Building a Three-Helix Minibinder Against a DUF2267 Domain

Target, a DUF2267 domain-containing protein from Hyphomicrobiales: MAQLRMFAEEAPPPPAATVDPERVRRKLAAFLAEVRESGAQGLSLERRRLIETVVPQMTRWLPKDEAERTRKAFSEALAA
Starting binder, 66 residues: SFEELFEAARNELREYLKNPPGRDPKIEDDLMFFYEMVAEMSGSPEGEKMAAEFLEVIRKLRAAAQ

Co-folded model of the target and the binder:
Amino acid sequence: MAQLRMFAEEAPPPPAATVDPERVRRKLAAFLAEVRESGAQGLSLERRRLIETVVPQMTRWLPKDEAERTRKAFSEALAA
Amino acid sequence: SFEELFEAARNELREYLKNPPGRDPKIEDDLMFFYEMVAEMSGSPEGEKMAAEFLEVIRKLRAAAQ
């Protein structure tokens, strides 16, 4: 319901600076913890597909070395 | 174009959110976050790619819900 209300009241998209690296880091950390706790086979297909799609794009908000480490961590977690 | 892809993705997301039975609330929160990210990439080739991927994942999620 809250998401439908947000779409019905939608303002112009926020400025590019509204998604900052710390928000991205928190979301990536939550995804990684979920993958590690569930294991790859513990994720629904729907959930795994979402994570695999968004993570590479989310790392664009991080410094290059951190982005590479993050992608590596996800690859290892999904292979386990 | 970015605008066409983003509007299509927005409409698909709106339809996805209308049919909530059995939906994982974490998926909804994550889709809204990714929507915000795509919105910030307006006017770039990377933004077009992100909008297309967002549209594709929503369409797949809606198809799986049947």

The binder sat against two target helices, one running through R23, V24, K27, F31 and E34, the other from E46 to W61, plus the short loop A17, T18 and V19. The surface was mixed: V24, F31, L50, V54, M58 and W61 offered nonpolar contact, while K27, R47, R49 and R60 carried positive charge and E34 and E46 negative charge. The binder's helix 2 covered the middle of this site, with helices 1 and 3 on either side. Every structure and every binding outcome described here was computed by a model; none was measured in a laboratory.

1. The first candidate carried K26R + M37Q, both in helix 2. It was predicted to bind worse than the starting design, which remained the running best. K26 had formed a salt bridge with the target's E34 and packed against R47, while M37 had rested on V19, M58 and W61. The model found no reliable placement for the new pair, so their contacts could not be read. Arginine keeps lysine's positive charge, so the chemistry at 26 gave no obvious reason for the loss, and the two mutations could not be separated.

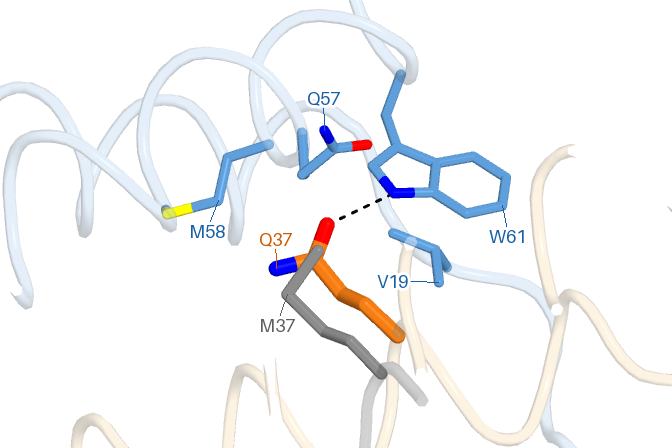
M37Q in helix 2, with the target's V19, Q57, M58 and W61; the old side chain is gray, the new one orange and the target's residues blue. Here and below, any dashes link polar atoms that lie close in one sampled model; the text counts only contacts that most of the models share.

2. The next candidate paired M37Q + E40L. Predicted binding was stronger, and both mutations were carried forward in a new running best. E40, further along helix 2, had packed on the target's T18 and V19, and its side chain had hydrogen-bonded to the backbone of V19. L40 gave up that bond but kept the packing, and Q37 kept V19 and W61 while losing M58. The pose shifted, adding a hydrogen bond from the binder's Y16 and a salt bridge from its R23, both to E46. Leucine probably suits the nonpolar side chain of V19, but neither mutation was tested alone.

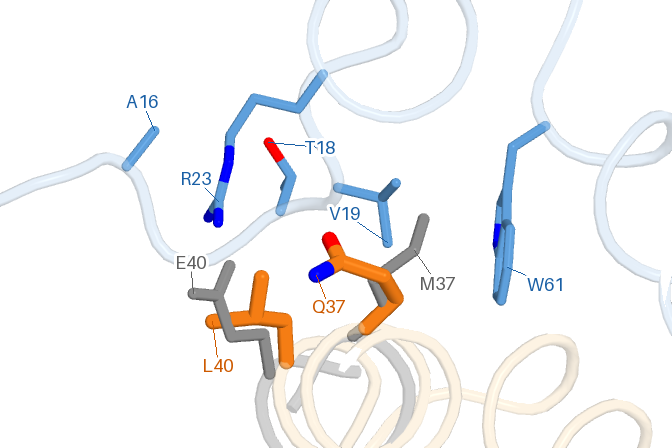
M37Q + E40L in helix 2, near the target's A16, T18, V19, R23 and W61.

3. F34Y was tried alone, in the middle of helix 2. The candidate was expected to be a weaker binder, and F34 stayed. F34 had packed on the target's V54, Q57 and W61. Y34 held V54 and Q57 and gained a hydrogen bond to Q57, but lost W61. The pose also moved, and the binder's R23 lost its salt bridge with E46. One added polar contact apparently did not repay those losses.

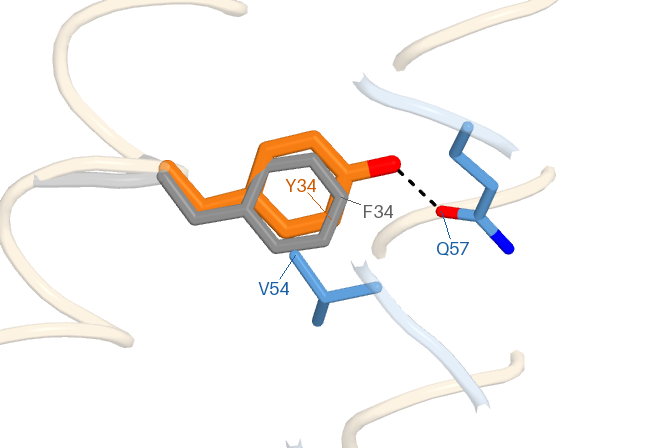
F34Y in helix 2, beside the target's V54 and Q57.

4. F2V + F34Y came next, and this candidate was predicted to bind far worse, so the running best was unchanged. F2, near the start of helix 1, had no steady contact with the target; F34 had the aromatic packing just described. No trustworthy pose emerged for the pair. With no readable contacts, the extra loss compared with F34Y alone remained unexplained.

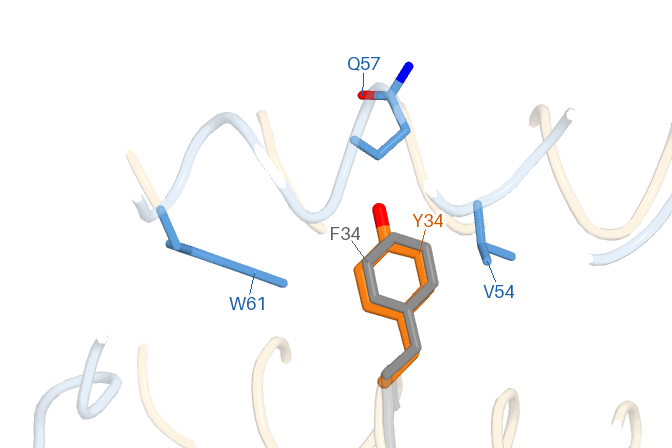
F34Y in helix 2, with the target's V54, Q57 and W61.

5. This candidate combined K26R + F34Y + V38L, all in helix 2. Its predicted binding was weaker, and none of the three was kept. R26 preserved the salt bridge with the target's E34, though it no longer packed on R47. Y34 and L38 both lost W61, which F34 and V38 had touched. Less contact with that large aromatic residue may have contributed, but the pose had shifted as well.

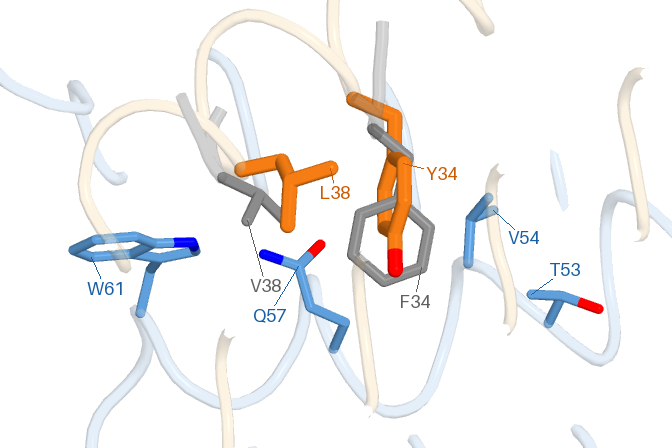
F34Y + V38L in helix 2, with the target's T53, V54, Q57 and W61.

6. With F6I + K26R + M41A, predicted binding was about the same, and the running best stood. F6, in helix 1, had no steady target contact, and neither did I6. R26 kept K26's salt bridge with E34 and its packing on R47, as expected when one positive side chain replaces another. M41, toward the end of helix 2, had packed on V19 and W61; the much smaller A41 reached neither steadily. That lost contact carried no clear predicted cost here.

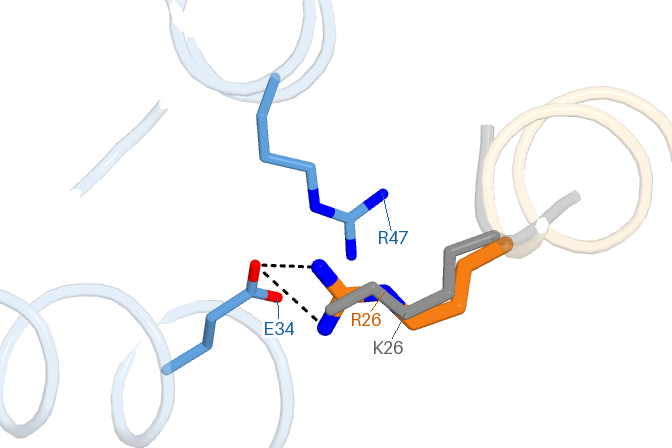
K26R in helix 2, facing the target's E34 and R47.

7. F34Y + V38L formed a candidate without K26R. It was predicted to bind much worse, and the running best held. F34 had packed on the target's V54, Q57 and W61, and V38 on W61. The model gave no dependable placement, so the new contacts were unknown. The same pair had fared less badly alongside R26, a hint that the neighboring residue mattered, though not an explanation.

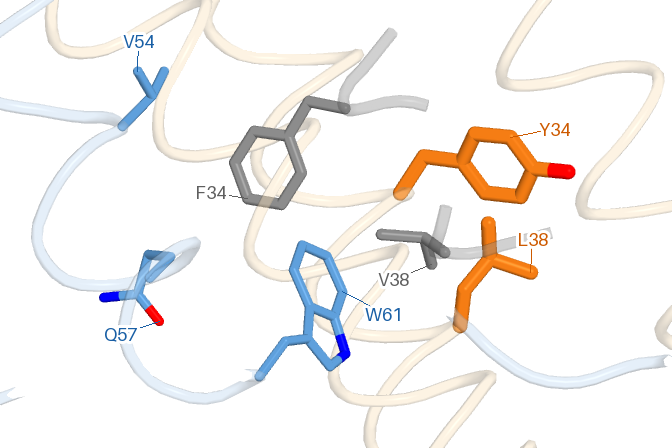
F34Y + V38L in helix 2, near the target's V54, Q57 and W61.

8. M41A was then tested by itself, and the candidate was predicted to bind about as well as the running best, which was retained. M41 had packed on V19 and W61; A41 kept only W61. The pose shifted: helix 1 gained contacts with Q57 and T53, while the binder's Y16 and R23 lost their links to E46. These gains and losses may have roughly balanced, leaving the smaller side chain tolerable.

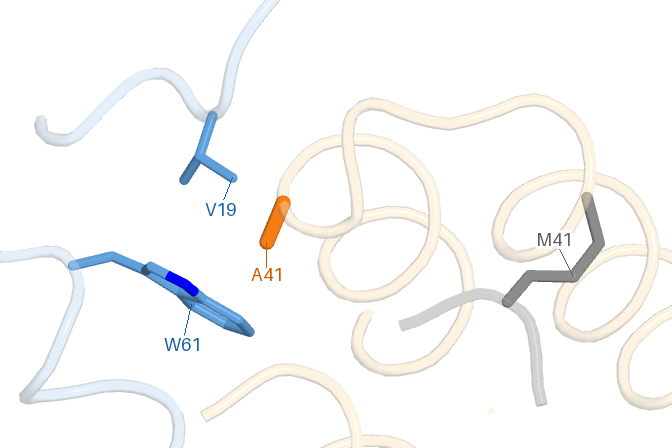
M41A in helix 2, with the target's V19 and W61.

9. D30I + V38I + M50D changed two positions in helix 2 and one in helix 3. The candidate was expected to be a far weaker binder and was set aside. D30 had made salt bridges with the target's K27 and R47, while V38 and M50 had both packed on W61. No reliable pose was available. Isoleucine has no charge with which to replace D30's salt bridges, a likely part of the problem, but the three mutations came together.

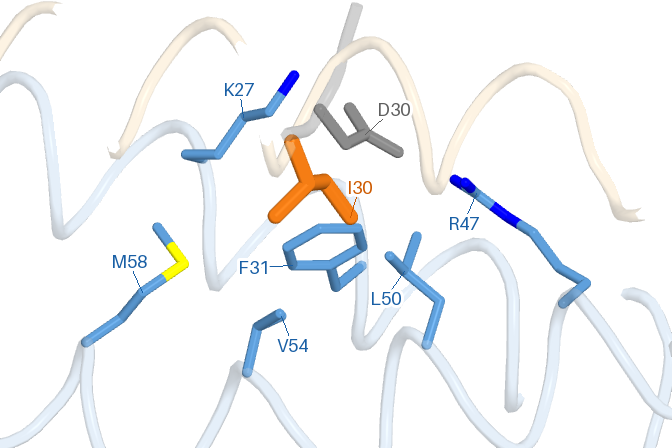
D30I in helix 2, with the target's K27, F31, R47, L50, V54 and M58.

10. K26E + F33E + L40F, all in helix 2, made a candidate predicted to bind far worse, so the running best did not change. K26 had paired with the target's E34, F33 had packed on R23, V24, K27 and M58, and L40 had packed on T18 and V19. The new contacts could not be read with confidence. Glutamate at 26 would put like charge opposite E34, a plausible penalty, though the trial did not isolate it.

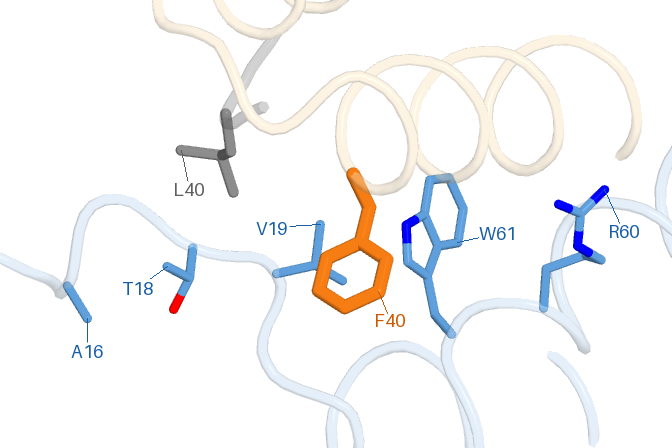
L40F in helix 2, with the target's A16, T18, V19, R60 and W61.

11. V38F + V57L joined helix 2 to helix 3. Predicted binding was weaker, and both valines stayed. V38 had packed on the target's W61, but F38 made only marginal contact with it. L57 packed on R49 and L50 as well as T53, the one residue V57 had touched. More contact at 57 therefore did not rescue the candidate; the bulk of phenylalanine may have suited position 38 poorly.

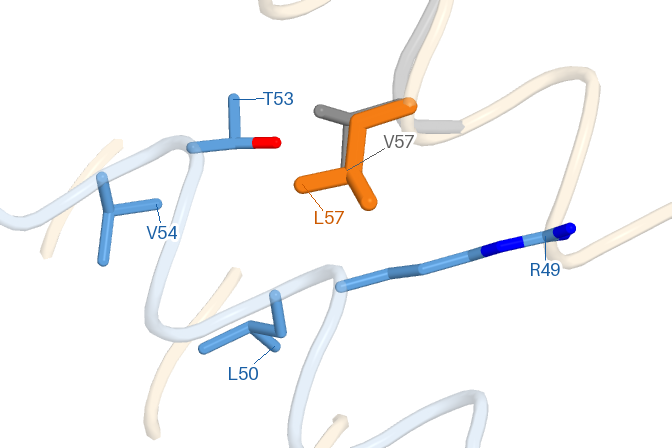
V57L in helix 3, near the target's R49, L50, T53 and V54.

12. F33S + Q37R altered two helix 2 positions, and the candidate was predicted to bind much worse; neither mutation was kept. F33 had packed across the target's R23, V24, K27 and M58, while Q37 had packed on V19 and W61. Their replacements had no trustworthy placement. Serine is too small to supply phenylalanine's broad nonpolar surface, a probable contributor, although Q37R could also have done harm.

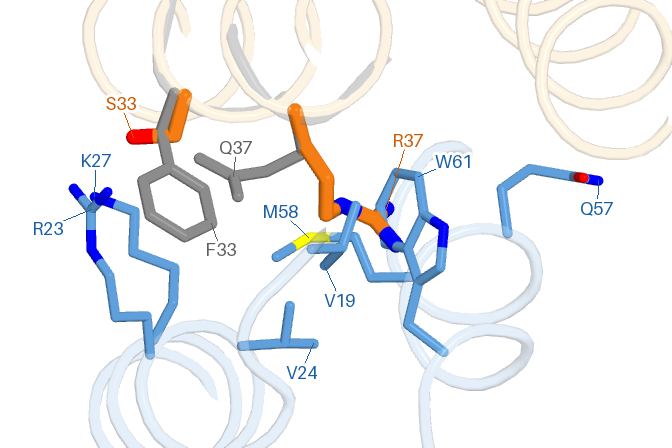
F33S + Q37R in helix 2, with the target's V19, R23, V24, K27, Q57, M58 and W61.

13. K26R + F34Y + M41A brought together three helix 2 mutations already seen in other settings. This candidate was predicted to bind better, and all three entered the running best. R26 kept K26's salt bridge with E34 and its packing on R47. Y34 packed on V54, Q57, M58 and W61, one residue more than F34, while A41 only grazed V19 and W61. Tyrosine kept its aromatic contact with W61 here, unlike in the earlier F34Y candidate, which may help explain the difference. The credit belongs to the combination.

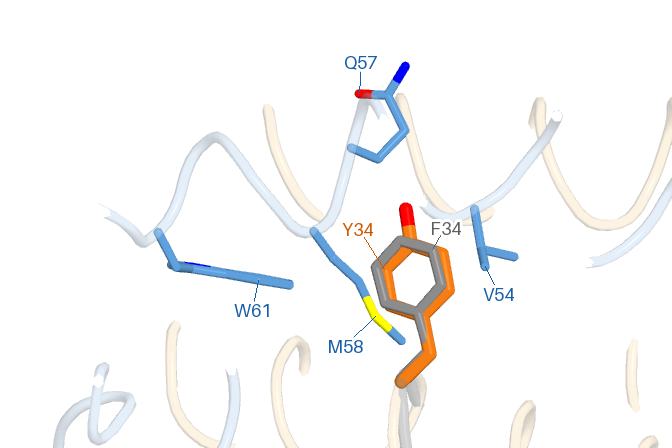
F34Y in helix 2, with the target's V54, Q57, M58 and W61.

14. F2V + V38L + K60A was tried on the updated design. It was predicted to bind worse, and the running best remained in place. Neither F2 nor V2 had steady target contact. L38 still packed on W61, as V38 had, and A60 in helix 3 lost only K60's slight touch on T53. Y34 even gained a hydrogen bond to Q57, though F33 lost V24. These modest changes did not clearly account for the result.

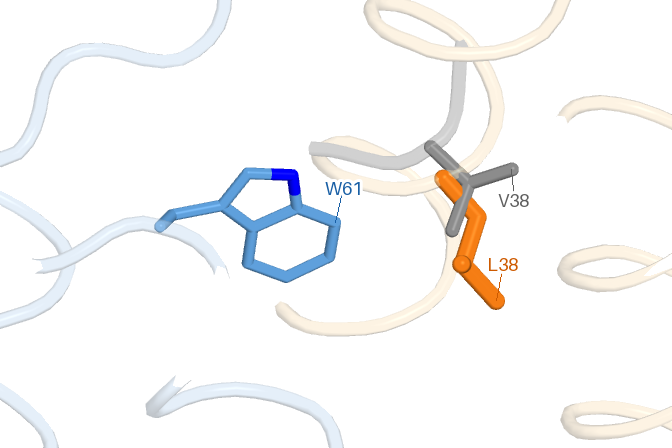
V38L in helix 2, beside the target's W61.

15. F6I + V38L produced a candidate expected to be a much weaker binder, and both original residues stayed. Position 6 again had no steady target contact before or after. L38 barely reached W61, where V38 had packed. Elsewhere, R26 lost its packing on R47, D30 lost L50 and F33 lost V24. This broader loss of packing fits the prediction, but it cannot be assigned to either mutation.

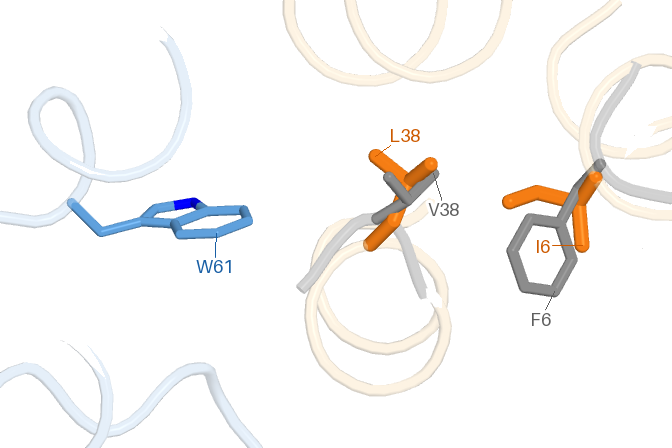
F6I + V38L, shown with the target's W61.

16. E53R was a single mutation in helix 3. The candidate was predicted to bind far better and became the running best. E53 had packed on the target's Q57 and R60 and formed a salt bridge with R60. R53 kept the packing but placed positive charge near positive R60. A64 gained a hydrogen bond from its backbone to R49. Charge alone would have argued against this mutation, and the contacts do not explain so large a gain.

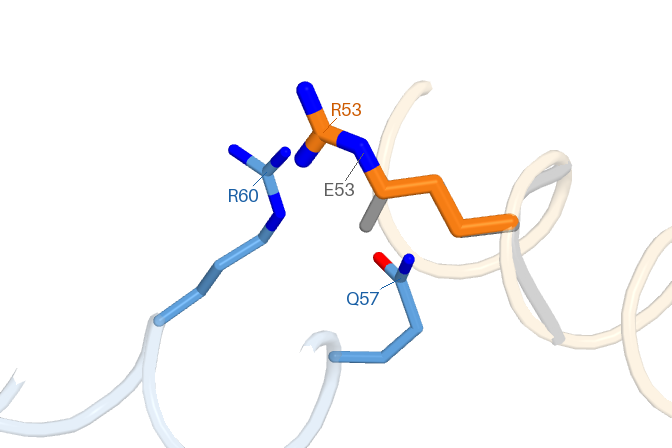
E53R in helix 3, with the target's Q57 and R60.

17. Q37L + K60L placed leucine in helices 2 and 3. The candidate was predicted to bind far worse and was not adopted. Q37 had packed on W61; L37 reached V19, M58 and W61. L60 packed on R49, where K60 had only brushed T53. Yet the pose shifted, and the binder's R23 lost its salt bridge with E46 while R26 lost its packing on R47. Those losses may have outweighed the added nonpolar contact.

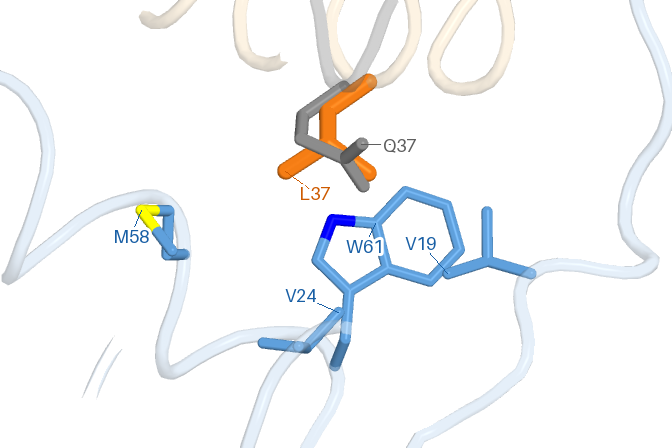
Q37L in helix 2, with the target's V19, V24, M58 and W61.

The candidate with E53R was the overall best, carrying K26R + F34Y + M37Q + E40L + M41A + E53R relative to the start, and it was predicted to bind far better than that start: SFEELFEAARNELREYLKNPPGRDPRIEDDLMFYYEQVALASGSPEGEKMAARFLEVIRKLRAAAQ

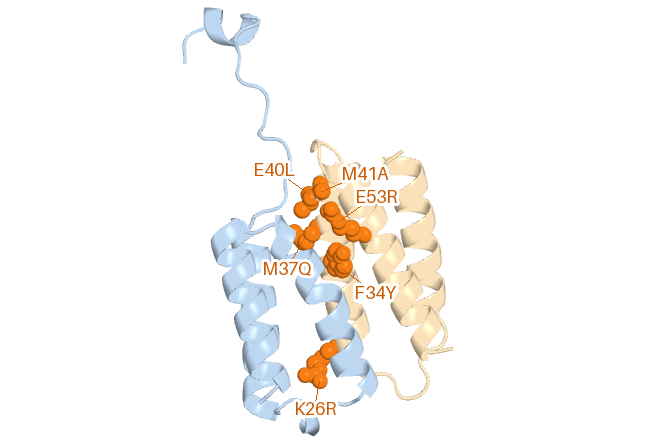
The whole final complex, with the target in pale blue, the binder in pale orange and the side chains that differ from the start as orange spheres.

The predictions favored a binder whose helix 2 matched the target's mixed surface. At 26 they favored a positive side chain facing E34: arginine belonged to the best design, and glutamate appeared only in a far weaker candidate. The binder's R23, never varied, paired with E46 in the final model. Aspartate at 30 met K27 and R47, and its one replacement, isoleucine, came in a candidate that fared far worse.

Nonpolar and aromatic residues filled the spaces between these charges. Phenylalanine at 33 covered V24 and M58, and both candidates that replaced it, with glutamate or serine, did much worse. Leucine at 40 suited T18 and V19. Tyrosine at 34 depended on its neighbors, losing alone but succeeding with R26 and A41. Near W61, the predictions favored keeping valine at 38, since leucine, isoleucine and phenylalanine all appeared in weaker candidates, though never alone. Glutamine at 37 belonged to the best design, while leucine and arginine there came with large losses. Alanine at 41 was tolerated.

In helix 3, arginine at 53 had the clearest support, as a single mutation with a large predicted gain, but its cause remained open and it does not show that positive charge near R60 is generally helpful. The predictions advise against reversing the charge at 26, giving up the acid at 30 or the aromatic ring at 33, and trusting added contact by itself: leucines at 37, 57 and 60 all gained contacts in candidates that were predicted to bind worse.